Interviewer: The target is the polymerase nucleotidyl transferase domain-containing protein from Candidatus Hakubella thermalkaliphila.

Target sequence: MNKLLLERKRKLEEELKRILEILIGEYQPHKIVLFGSLAKETIGEWSDIDLFLIKETPKRYLDRIDEVVHLVHPKVGIDLFVLTPEEIRKALDEEDPYIREILTEGRVLYEKTG

Starting binder: DDDDELFRRLRRLIGLYILVFRLAEDDEKDELRERLADFVDRYAPKLSSRERRELERLADSIYE

Backbone model:
């Protein structure tokens, strides 16, 4: 693996750790799922952090995204999705193939107990 | 190969955008369309013409 890709991987992992600490400590989602190239360790030139959060919230979708972005201030490119548990259940009941794929292929980084 | 892996990942991400679009409030949908279009454009240089057309077709399904 060349030096530039190793440096990119290190930066993405450092940023992910920073973001997780903030999310777990301050946002307290029900679940954090990592997916995409970092989860599969297939880091390339175009690699970003891909995060899927499950969070119980009354906020409309874009307000959830703005809240998380303001909280973590990401330093790398990020693809962020935030759904409620009810929205997940609805998508699964409707057999949405993409949500099922993310939940089965993704790496659970955090799940709230209780 | 690497192109197939990227294509499958992008198709998955676009699928999630479409799901989010369906769940969002009506007054959020124009912004979400723009974000999906920007996402596709960001990766267009890495894709073959066939792959790009397929992903654009998938993304365009939100206009139905």
């Amino acid at each position: 693996m060349n030096k530039l890709l190793l440096e990119r991987k290190r930066k993405l992992e450092e940023e992910l750790k920073r973001i997780l600490e903030i999310l777990i400590g301050e946002y307290q989602p029900h679940k954090i799922v990592l997916f995409g190239s970092l989860a599969k360790e297939t880091i390339g030139e175009w690699s970003d952090i891909d995060l899927f959060l499950i969070k119980e919230t009354p906020k409309r979708y874009l307000d959830r995204i703005d809240e998380v972005v303001h909280l973590v201030h990401p330093k790398v490119g990020i693809d962020l999705f935030v759904l409620t548990p009810e929205e997940i259940r609805k998508a699964l009941d409707e057999e949405d193939p993409y949500i099922r794929e993310i939940l089965t292929e993704g790496r659970v980084l955090y799940e709230k107990t209780g | 190969d690497d192109d197939d892996e990227l294509f499958r990942r992008l198709r998955r991400l676009i699928g999630l955008y479409i799901l989010v679009f369906r769940l969002a409030e009506d007054d959020e949908k124009d912004e979400l369309r723009e974000r999906l279009a920007d996402f596709v454009d960001r990766y267009a240089p890495k894709l073959s013409s066939r792959e790009r057309r397929e992903l654009e077709r998938l993304a365009d399904s939100i206009y139905e």

All structures and effects here are computed predictions, not measurements.

The first candidate makes R11V and R12L in the binder's first helix. R11 grazes target Y98, while R12 touches target I102 and salt-bridges E101. How does binding change?

Designer: Predicted binding rises, making this the template. V11 still only grazes the target, but L12 nestles among its F35, Y98, E101 and I102. This largely hydrophobic patch probably suits leucine, though neither change is isolated.

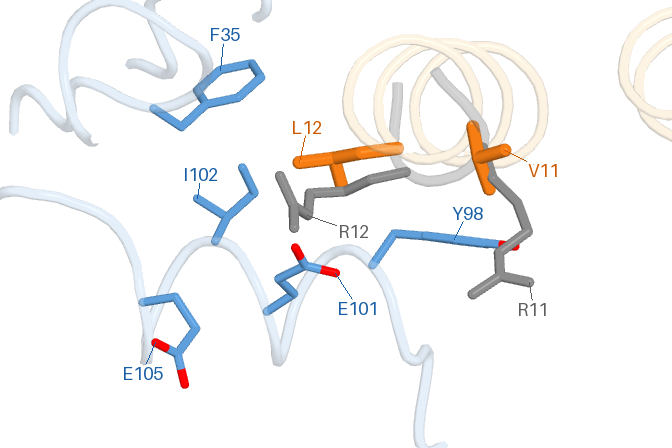
R12L and R11V near target F35, Y98, E101 and I102, with old side chains gray, new ones orange and target residues blue. Dashes in these pictures mark polar contacts in a single prediction; the description keeps to bonds found in a majority of the models.

Interviewer: Would A24V with R42K leave binding unaffected? A24 has no steady contact, and R42 pairs with target D79.

Designer: Essentially yes, in the prediction, so the template stays. V24 reaches target Y61 and K42 switches to target D48, but binder E28 loses contacts, perhaps offsetting any gain.

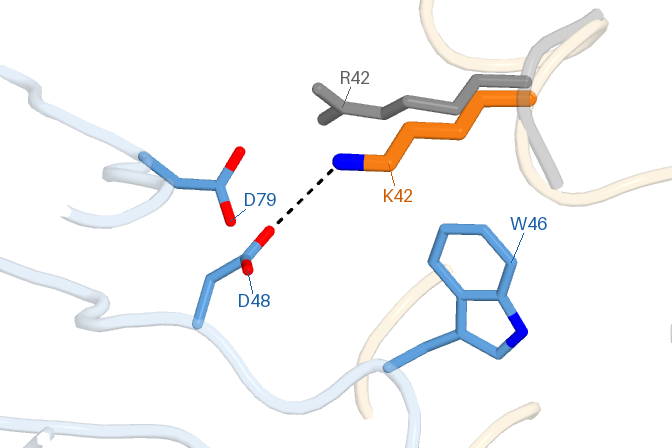
R42K near target W46, D48 and D79.

Interviewer: L23 rests against target L83 and E87, and L32 against target Y61 and L62. Do L23F and L32V hurt or help?

Designer: Neither, as modelled, and the template stands. F23 meets target E87 and K90, while V32 keeps target L62. Both sites apparently tolerate another hydrophobic shape.

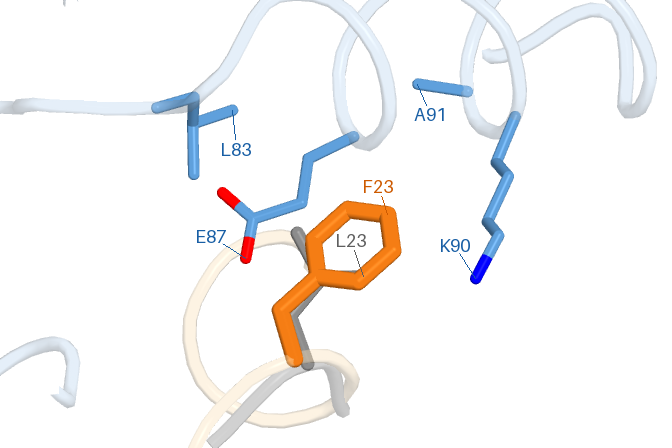
L23F near target L83, E87 and K90.

Interviewer: Take R9Y, V20Y, E28D and K46Q. On the target, R9 pairs with D48, D50 and D79, V20 touches Y61 and F81, and K46 touches W46. E28 pairs with target R60 and hydrogen-bonds the Y61 and L62 backbone. Better or worse?

Designer: Predicted binding is far worse. Y9 and Y20 find hydrogen bonds, and Q46 keeps its contact. However, the acidic cluster loses its positive partner, and the shorter D28 loses the backbone bonds. Either loss could matter.

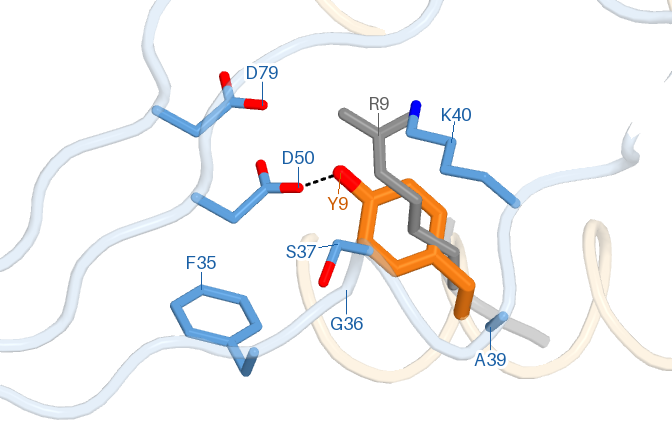
R9Y near target F35, G36, D50 and D79.

Interviewer: What do L16I, L19V, V20I and K46L do? L16 lies among target F35, F52, F81, Y98 and I102, and L19 against target A91 and I99. V20 and K46 sit as before.

Designer: They leave predicted binding about level, so the template stays. I16 loses target F52 and Y98, V19 loses target A91, and the others keep their partners. Staying hydrophobic may cushion the losses.

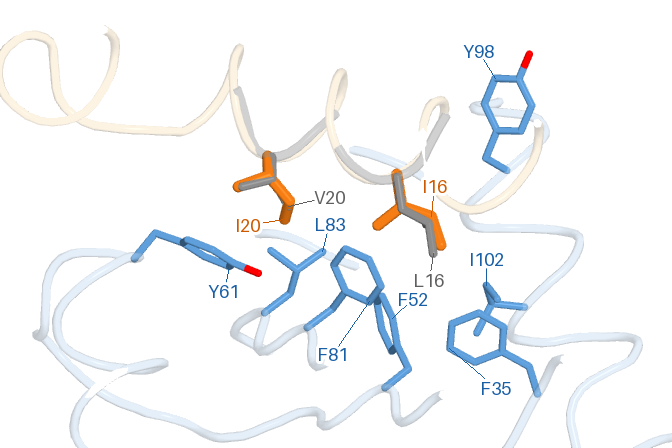
L16I and V20I near target F35, F52, Y61, F81 and Y98.

Interviewer: Would R9K, Y17R, V20I and R35Y leave binding unaffected? R9 faces the target's aspartates, Y17 and V20 touch its F81, and R35 brushes its L62.

Designer: No, binding is predicted to rise, and this becomes the template. K9 keeps salt bridges to target D50 and D79, R17 stays against target F81, I20 adds target L83, and Y35 settles on target L62. Covering that leucine with a ring may help, but credit cannot be assigned.

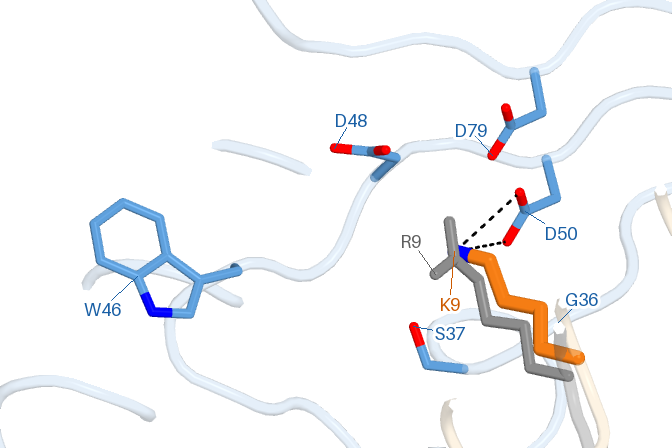
R9K near target D48, D50 and D79.

Interviewer: Do E5Y, L13Y, E28M and E31G hurt or help? E5 pairs with target K40, L13 touches target F35, D79 and F81, E28 bonds to the target backbone, and E31 pairs with target R60.

Designer: They hurt predicted binding badly. Y13 gains a hydrogen bond to target D50, but both salt bridges and the backbone bonds vanish, and binder L32 and Y35 leave target L62. Removing the acids probably loosens both helices.

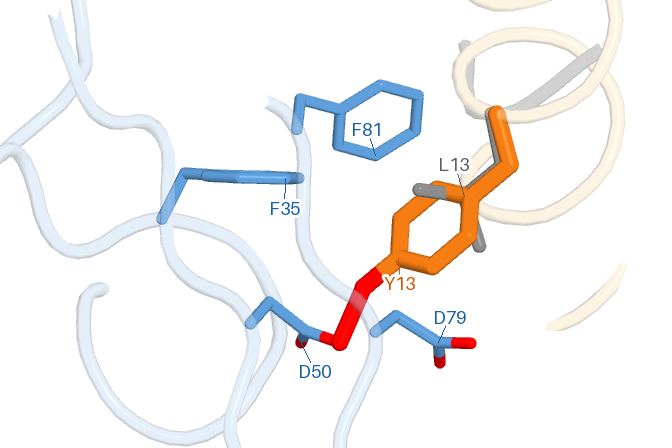
L13Y near target F35, D50, D79 and F81.

Interviewer: Is L13V with L19F better or worse? L13 sits as before, and L19 touches target A91 and D96.

Designer: Worse, by prediction. F19 keeps the same partners, while V13 retains only target F81. Valine may be too short to span the patch.

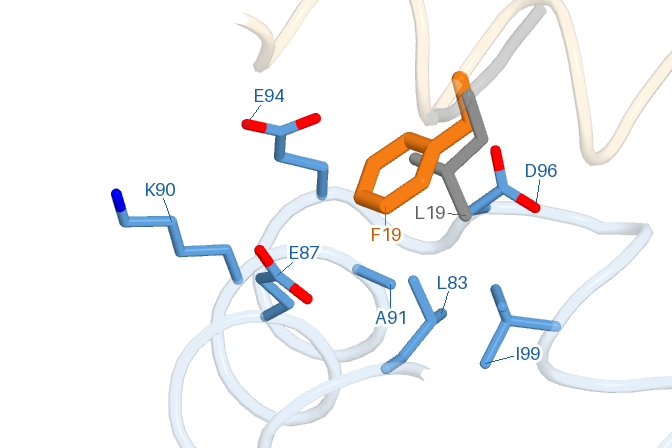
L19F near target A91, D96 and I99.

Interviewer: How does L19F with L23H change binding? L19 has those same neighbors, and L23 touches target E87 and K90.

Designer: Predicted binding holds steady, as does the template. F19 adds target K90 and I99, and H23 trades its packing for a hydrogen bond to target E94. This charged edge seems to accept a polar residue.

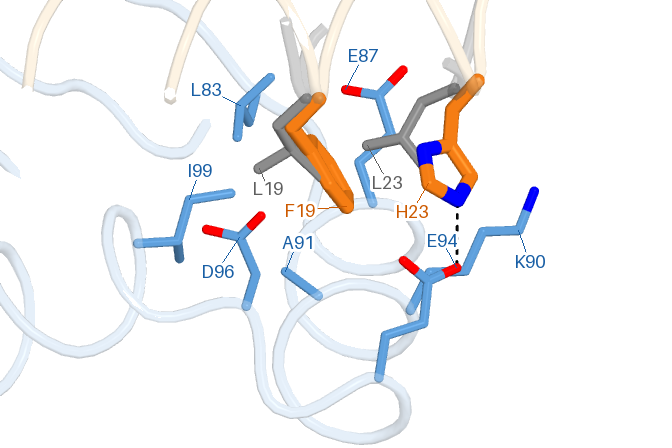
L19F and L23H near target K90, A91, E94 and I99.

Interviewer: Would E5H and L32M leave binding unaffected? E5 pairs with target K40, and L32 touches target L62.

Designer: No, predicted binding drops sharply. M32 keeps its partner, while H5 touches target T42 and loses the salt bridge. I suspect the missing charge, though methionine could contribute.

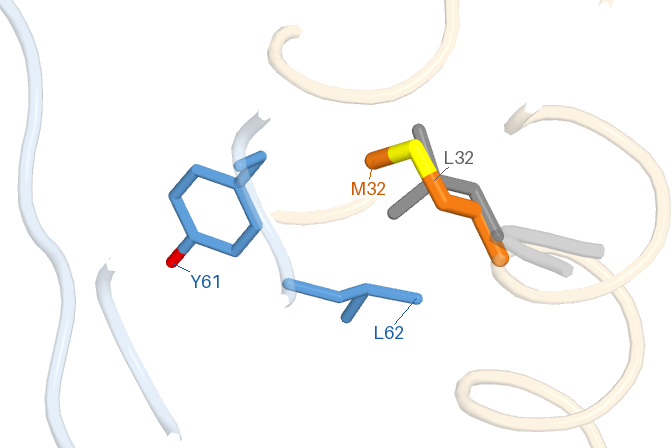
L32M near target Y61 and L62.

Interviewer: Do L12S, L16M, E28R and F39L hurt or help? L12 and L16 cover the target's Y98 and I102 patch, E28 lies beside its R60, and F39 skims its D79.

Designer: They hurt greatly in the prediction. M16 and L39 contact much the same residues, but S12 keeps only target Y98. R28 pairs with target D63, yet loses the backbone bonds and crowds the positive R60. Lost hydrophobic cover and repulsion are both plausible causes.

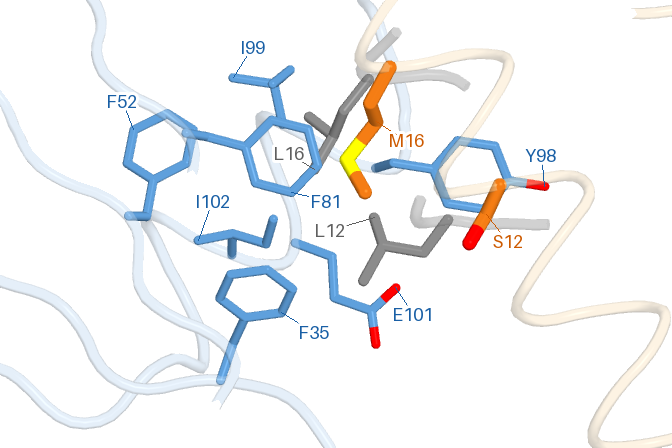
L16M and L12S near target F35, F81, Y98 and I102.

Interviewer: Are L13V, L19F, L23S and Y43N better or worse? The leucines sit as described, and Y43 hydrogen-bonds target D48.

Designer: Neither; predicted binding is about equal, and the template stays. V13 again keeps only target F81, F19 keeps its partners, and S23 and N43 largely disengage. The contacts do not explain why this fares better than L13V and L19F alone.

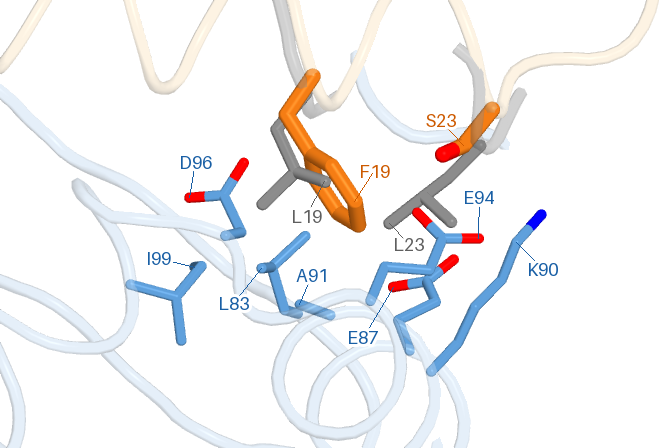
L19F and L23S near target E87, K90, A91 and D96.

Interviewer: What does L13V with L32E do? L13 spans target F35, D79 and F81, and L32 leans on target L62.

Designer: It severely erodes predicted binding. The binder shifts, and both new residues make only glancing contact. Since V13 can be tolerated, the likelier cause is a charge placed against target Y61 and L62.

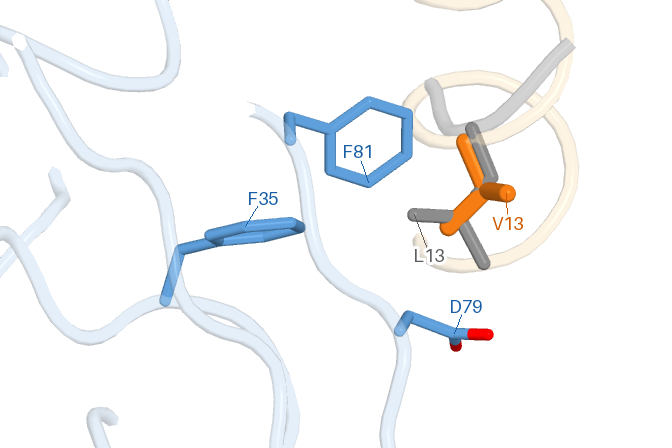
L13V near target F35, D79 and F81.

Interviewer: Would D2E, I20V, Y43N and E51Q leave binding unaffected? I20 touches target Y61, F81 and L83, Y43 bonds to target D48, and D2 and E51 lack steady contacts.

Designer: No, predicted binding rises, giving a new template. V20 keeps only target Y61, and the others have no steady partner. The contacts do not account for the gain.

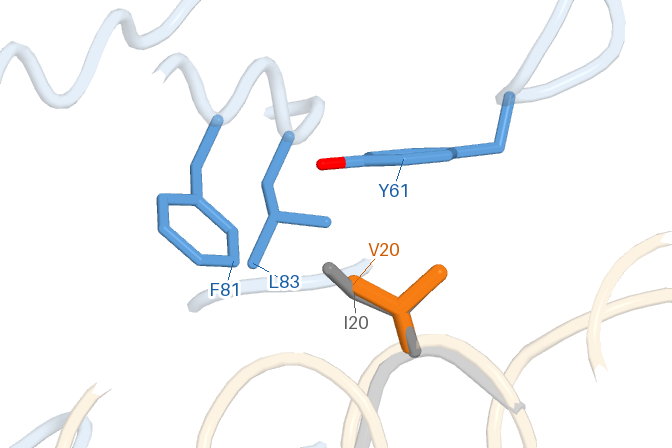
I20V near target Y61, F81 and L83.

Interviewer: Do V20I, L23F, L32I and L58I hurt or help? On the target, V20 touches Y61, L23 touches E87 and K90, L32 touches L62, and L58 grazes Y98.

Designer: They hurt predicted binding. I58 loses touch, although I20 adds target F81, F23 adds target A91, and I32 adds target Y61. Extra contact evidently need not mean a better fit, and the cause is unclear.

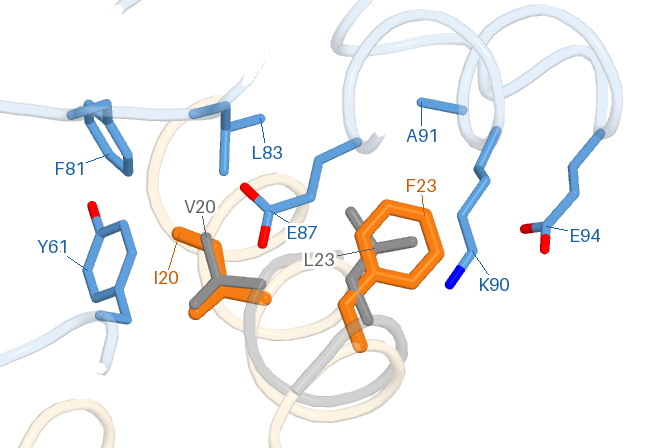
L23F and V20I near target Y61, F81, E87 and A91.

Interviewer: Is R17F with L23H better or worse? R17 lies against target F81, and L23 against target E87 and K90.

Designer: Worse, as modelled. F17 scarcely reaches target F81, while H23 again bonds to target E94. H23 was tolerated alongside L19F, so suspicion falls on F17, without proof.

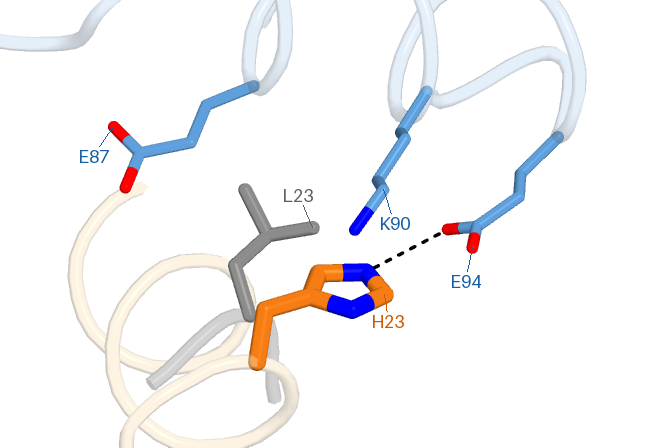
L23H near target E87, K90 and E94.

Interviewer: Which design comes out best?

Designer: The template from the fourteenth candidate, predicted to bind far better than the start. It carries D2E, R9K, R11V, R12L, Y17R, R35Y, Y43N and E51Q, with position 20 back to valine.

Final binder: DEDDELFRKLVLLIGLRILVFRLAEDDEKDELREYLADFVDRNAPKLSSRQRRELERLADSIYE

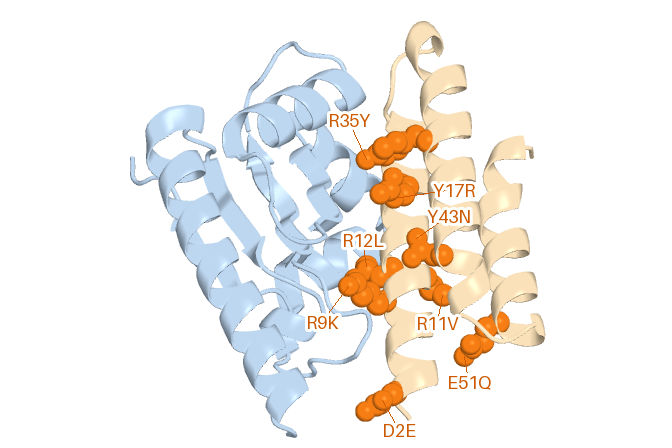
The final complex, with the target pale blue, the binder pale orange and changed side chains as orange spheres.

Interviewer: What does this target want from a binder?

Designer: The predictions favor a hydrophobic face on the first helix, with leucines at 12, 13 and 16 covering target F35, F81, Y98 and I102, and R17 beside F81. Binder V20, L32 and Y35 cover target Y61 and L62.

Around that core, they favor matched charges: E5 for target K40, K9 for target D50 and D79, and E31 for target R60. Binder E28 supplies hydrogen bonds to the backbone of target Y61 and L62. Binder positions 19 and 23 are more forgiving, and the hydrogen bond from Y43 appears dispensable.

They argue against replacing E5 or E28, removing the positive charge at 9, putting serine at 12 or placing an acid at 32. Each of those warnings rests on changes made in combination.